# Shaping a minibinder against a bacterial acylphosphatase

Target, a bacterial acylphosphatase: MLRVRFRVTGRVQGVGFRWWAEAQAQALGLAGFVRNDADGAVSGIAEGDAVALETFRGRLAEGPASARVADVGWDMDAGPGTAAESLPFPFTIQR

Starting design, a 74-residue helical minibinder: SEEIEEMVQEQLQIVAENLGVTEEDYEALFSEGVKFAEEQLASGKAKSEQDLINQLNDFLFEEARKKAAARAAQ

This is the structural model for those sequences.
């Protein structure tokens, strides 16, 4: 089980990105969440096996048809067992 | 207004690309979306055009998901 913080920039809000990402992550069996950031980005945390996470990373870089992805930040330094991080399963959208 | 209706139509197309939406649900969602958008503008809860679009996107997706769930439960 690996945990990743991700942050997607570009034209990614108001284009169905979060709902598309939720569907992608759930199909890959990932836990976590995705949300809109106040600065226009879409970010969240994903948790699962390494292959599923790498597949998800590739899907985020592409995005749904209405989106224009400029960058995918991908930070795998979140260690196991941080007490503050209870992740939803299945993967969900947060407001 | 025509601008609000166009905005709702565009957001509903995005919803339909992501969820199965029946003809009847589409018509209901359009009407509900216009009402929602007008309410956000009148109340001052929409801070910009982009903020209104984001709020409308959230509203329409959530309502479409509720309608799909209600249909599946029957």
């Amino acid at each position: 089980m690996l945990r990743v913080r991700f942050r997607v920039t570009g034209r990614v809000q108001g284009v169905g990105f979060r709902w598309w990402a939720e569907a992608q992550a759930q199909a890959l069996g990932l836990a976590g969440f995705v949300r809109n950031d106040a600065d226009g980005a879409v970010s969240g945390i994903a948790e699962g096996d390494a292959v599923a996470l790498e597949t998800f990373r590739g899907r985020l870089a592409e995005g749904p048809a209405s989106a224009r992805v400029a960058d995918v930040g991908w930070d795998m330094d979140a260690g196991p067992g941080t007490a503050a991080e209870s992740l939803p399963f299945p993967f969900t959208i947060q407001r | 207004s025509e601008e609000i209706e166009e905005m709702v139509q565009e957001q509903l197309q995005i919803v339909a690309e992501n969820l199965g939406v029946t003809e009847e649900d589409y018509e209901a969602l359009f009407s509900e979306g216009v009402k929602f958008a007008e309410e956000q503008l009148a109340s001052g809860k929409a801070k910009s055009e982009q903020d209104l679009i984001n709020q409308l996107n959230d509203f329409l997706f959530e309502e479409a998901r509720k309608k799909a769930a209600a249909r599946a439960a029957q």

The site on the target comprised a glycine-rich loop (Q13, G14, V15 and G16), the helix following it (including R18, W19, W20 and E22), and nearby loop residues such as S66 and R95. The starting binder met this surface with helices 1 and 3. From helix 1, Q11 hydrogen-bonded to the target's G14 backbone. From helix 3, F61 lay against the target's G16 and W19, while R65 rested on W19 and formed a salt bridge with E22.

Every structure and outcome here came from prediction, with no affinity measured. Each design carried one edit and was compared with the parent, meaning the best design up to that point.

## Helix 3 and the surrounding scaffold

The first design changed N to P at position 54, in binder helix 3. N54 had hydrogen-bonded to the target's Q13 and to the backbone of G14. This design scored below the parent, and its placement on the target was uncertain. Proline lacks asparagine's side-chain amide and tends to disrupt helices, so lost hydrogen bonds, a distorted helix or both may have been responsible.

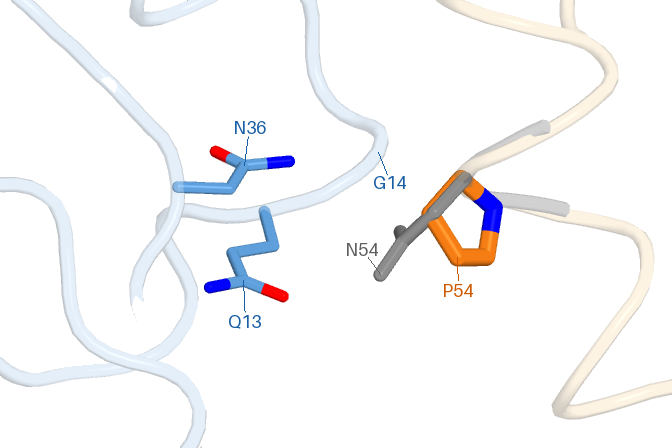
N to P at position 54, overlaid on the parent's pose near Q13, G14 and N36, with the old side chain gray, the new one orange and target residues blue. The close-ups each come from a single predicted structure, whose polar contacts are dashed; a bond that most other predictions lack is treated as absent in the text.

One turn along, an edit changed D to E at position 58. D58 had formed salt bridges with the target's R18 and R95 and also packed against R95. The score fell below the parent's, and no reliable pose emerged. Glutamate keeps the charge but adds a methylene group, which suggested that the acid's reach mattered between these two arginines.

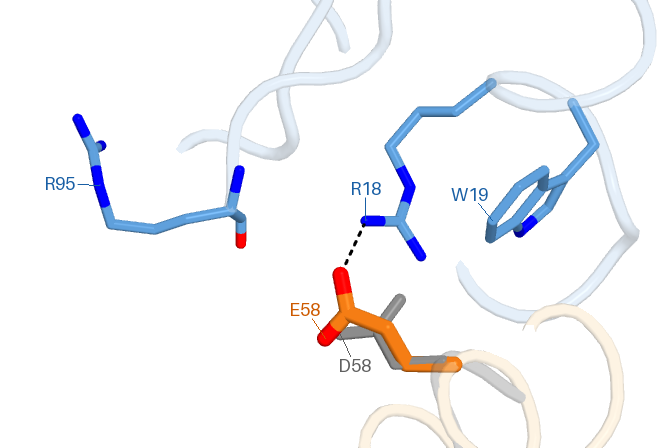
D to E at position 58, with target residues R18, W19 and R95.

Another design changed D to I at position 58, replacing the same partner of R18 and R95. It scored below the parent and could not be placed with confidence. A branched hydrocarbon cannot form salt bridges, and it probably left the arginines without compensation for their charge.

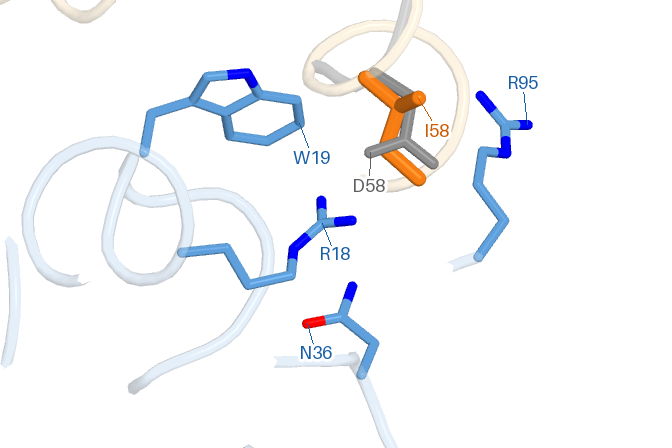
D to I at position 58, overlaid on the parent's pose near target residues R18, W19, N36 and R95.

In helix 1, the next edit was E to A at position 6, where the glutamate had made no lasting contact with the target. The design scored about level with the parent. A6 made no steady contact either, and although binder D58 stopped packing against the target's R95, that loss carried no evident cost.

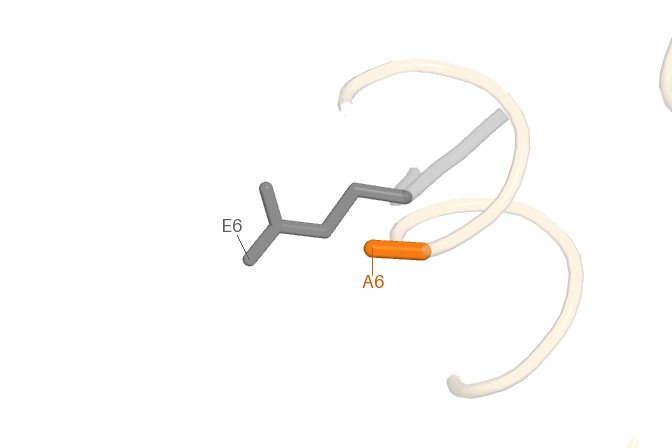
E to A at position 6, with no target residue near enough to draw.

Back in helix 3, D to N at position 58 exchanged the acid that bridged R18 and R95 for an amide. The result was a score below the parent's, with no dependable pose. Asparagine has nearly the shape of aspartate but no charge. Taken together, the three replacements suggested that this position needed both a negative charge and a short side chain.

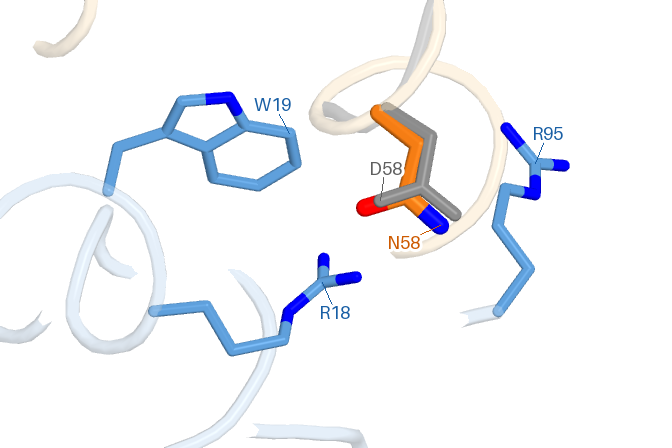
D to N at position 58, overlaid on the parent's pose beside target residues R18, W19 and R95.

Helix 2 received the edit L to I at position 41, whose leucine had no regular partner on the target. The two designs scored much alike. The variant's pose was uncertain, however, so this was only weak evidence that the position tolerated the new branching.

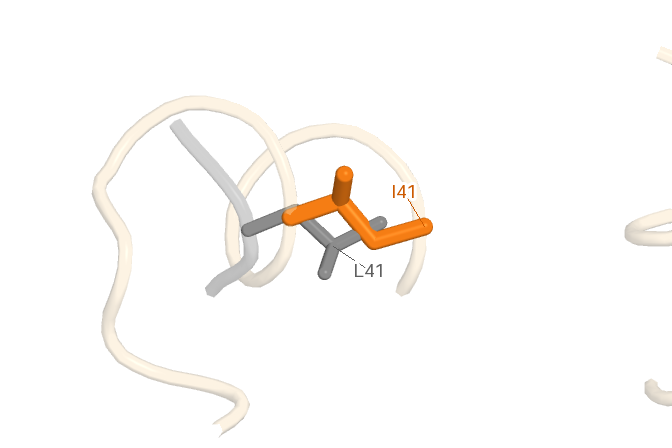
L to I at position 41, with no target residue close enough to show.

## Along the glycine-rich loop

An edit in helix 3 changed I to L at position 53, where isoleucine had just grazed the target's G14. The score stayed near the parent's. Here too the model gave no trustworthy placement, leaving it unclear whether leucine reached the loop.

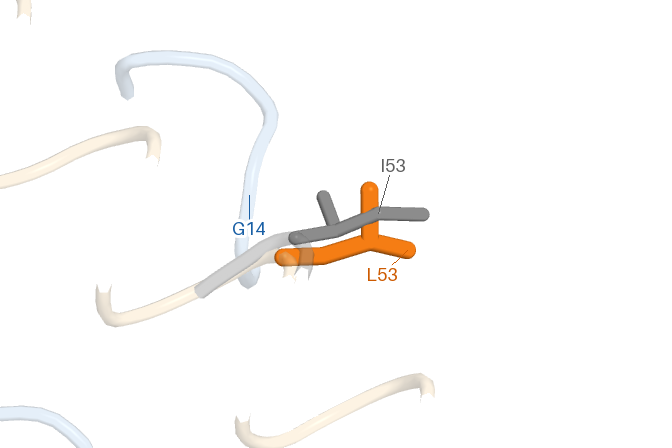
I to L at position 53, beside target residue G14.

A turn earlier came Q to A at position 50. The glutamine had only brushed the target's Q13. This design scored on a par with the parent, and A50 kept no steady contact, so the glancing touch had probably contributed little.

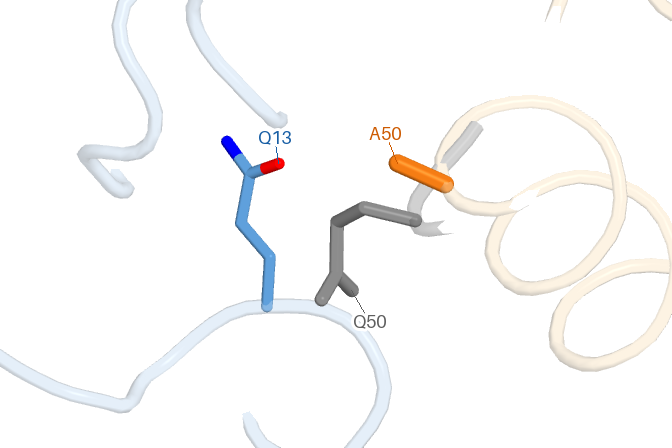
Q to A at position 50, near target residue Q13.

In helix 1, N to S at position 18 shortened a residue that had lightly touched the target's G16 and W20. The score was essentially unchanged. S18 had no consistent contact, and binder D58 lost its salt bridge with R95. The contacts did not explain why that loss went unpenalized, although the R18 bridge remained. None of the edits so far was kept.

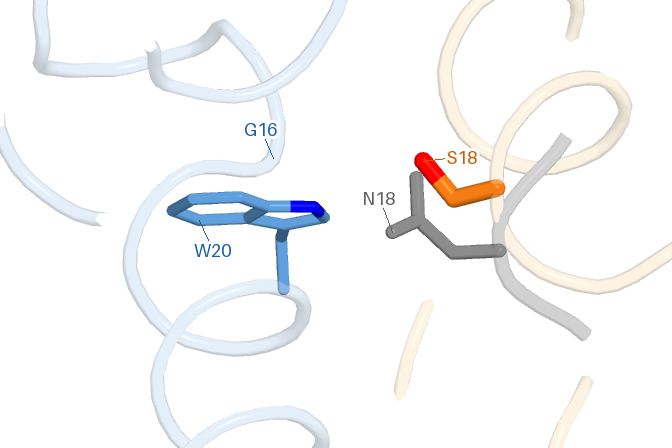
N to S at position 18, with target residues G16 and W20.

The following design changed N to Q at position 18, lengthening the same side chain at the edge of G16 and W20. It scored above the parent. Q18 hydrogen-bonded to the target's G16 backbone, probably because the extra methylene carried the amide to a partner that asparagine and serine were too short to engage well. This design became the parent.

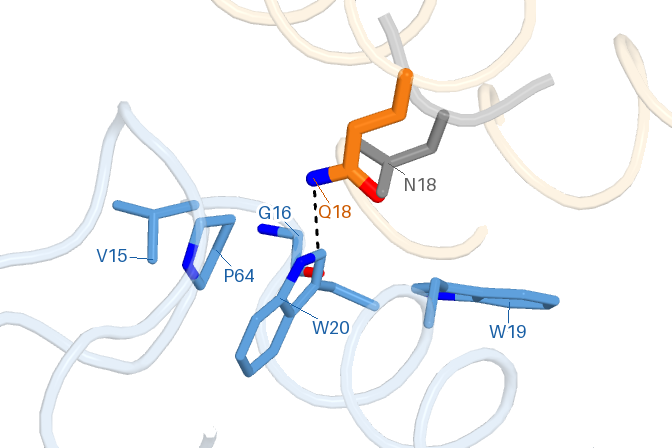
N to Q at position 18, among target residues V15, G16, W19, W20 and P64.

## Helix 3 beside W19 and the arginines

With Q18 in place, the next edit was E to Q at position 62. In this parent, E62 packed against the target's W19 and formed a salt bridge with R95. The design scored below the parent and was set aside. Q62 still lay against W19 but lost the bridge, while binder D58 gained a hydrogen bond to W19. Since the two side chains are similar in size, the missing charge beside R95 was the likely cause.

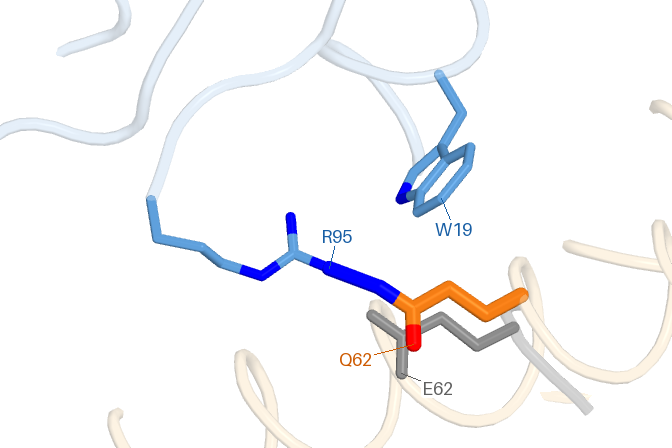
E to Q at position 62, with target residues W19 and R95.

Another edit changed N to E at position 57, where the parent's asparagine packed against the target's G14. This design scored far above the parent. E57 hydrogen-bonded to the backbones of G14 and G16, packed against G14 and W19, and formed a salt bridge with R18. Elsewhere on the binder, Q18 gained packing against W20, and D58 a hydrogen bond to W19.

Backbone NH groups in a loop at the start of a helix often make a favorable nest for an anion, especially with an arginine alongside. Glutamate plausibly had both the length and the charge to use such a nest. The design carrying Q18 and E57 became the parent.

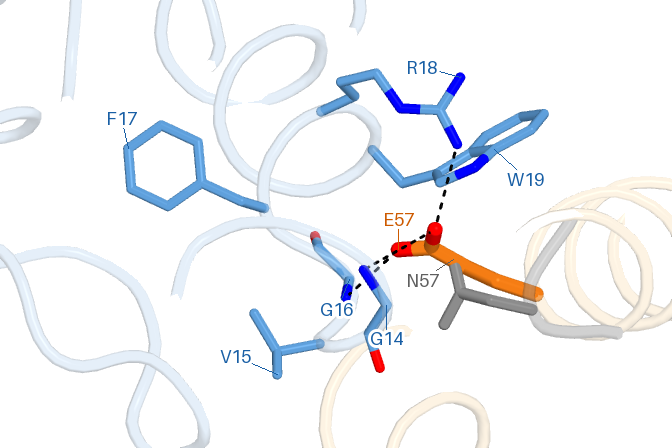
N to E at position 57, surrounded by target residues G14, V15, G16, F17, R18 and W19.

## Helices 1 and 2

In helix 2, A to V at position 37 enlarged a residue with no steady target contact. The design scored about the same as the parent. V37 also stayed clear of the target, and the extra bulk appeared to be tolerated.

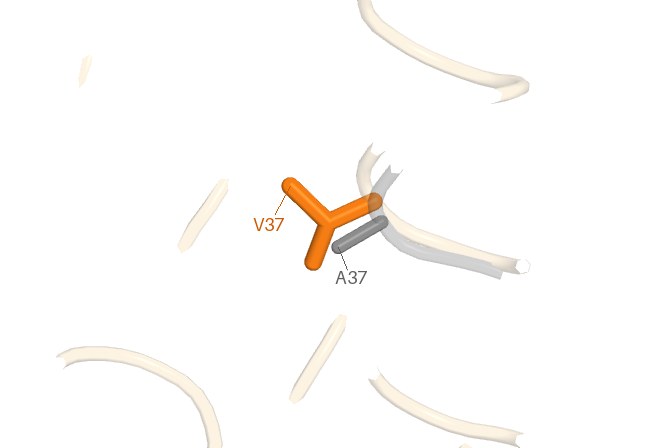
A to V at position 37, with no target residue within drawing range.

In helix 1, I to V at position 14 trimmed a side chain that packed against the target's V15 and S66. Its score came in below the parent's. V14 held on to V15 but no longer reached S66, and binder I53 lost its packing on G14. Removing one carbon probably loosened the fit against the target's loops.

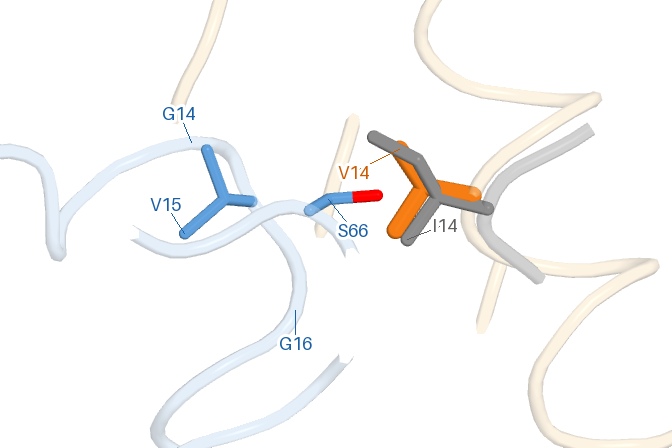
I to V at position 14, with target residues G14, V15, G16 and S66.

The edit A to E at position 28 added a charge to helix 2, where alanine had no lasting target contact. The score hardly moved, and E28 found no partner on the target. Binder E17 gained a hydrogen bond to S66, while Q18 lost one to the W20 backbone and I53 lost its packing on G14. These shifts may have offset one another or simply mattered little.

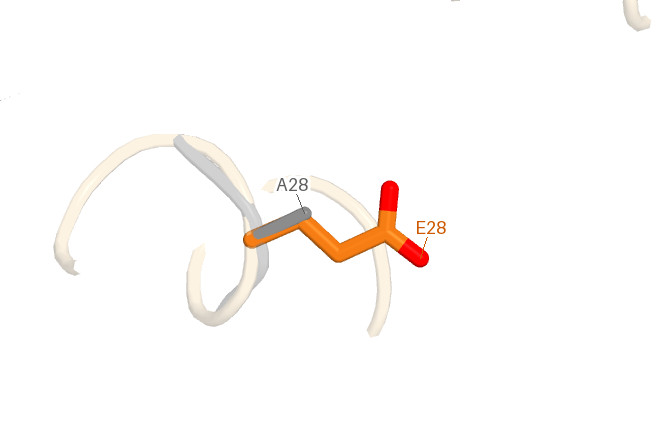
A to E at position 28, with no target residue near enough to appear.

In helix 1, E to D at position 10 shortened an acid that had not consistently touched the target. This design scored level with the parent. D10 likewise made no steady contact, which probably explained why length mattered so little here.

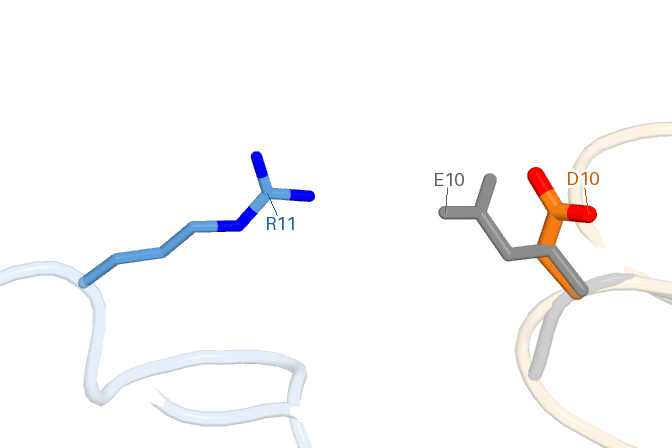
E to D at position 10, near target residue R11.

## What the target wanted from a binder

The best design kept two edits, N to Q at position 18 and N to E at position 57. It scored far above the starting design, and its interface was predicted with confidence.

Final design: SEEIEEMVQEQLQIVAEQLGVTEEDYEALFSEGVKFAEEQLASGKAKSEQDLINQLEDFLFEEARKKAAARAAQ

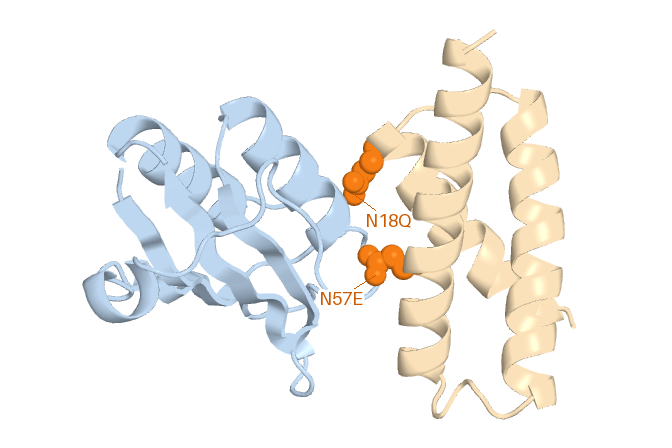
The whole final complex, with the target pale blue, the binder pale orange and the side chains that differ from the start as orange spheres.

The predictions favored three acids on binder helix 3. Position 57 suited a glutamate that reached the target's G14 and G16 backbones and R18. Position 58 called for a short aspartate between R18 and R95, and position 62 for a charged glutamate beside R95 and W19.

Along the target's loops, they favored a long amide at binder position 18 to meet the G16 backbone and W20, and isoleucine at 14 to span V15 and S66. N54 supplied hydrogen bonds to Q13 and G14, though it was compared only with proline. Binder Q11, F61 and R65 kept their contacts but were never edited, so their requirements remained unknown.

The predictions argued against proline at 54, neutral residues at 58 or 62, a longer acid at 58 and the smaller valine at 14. Edits at positions without steady target contact offered no gain.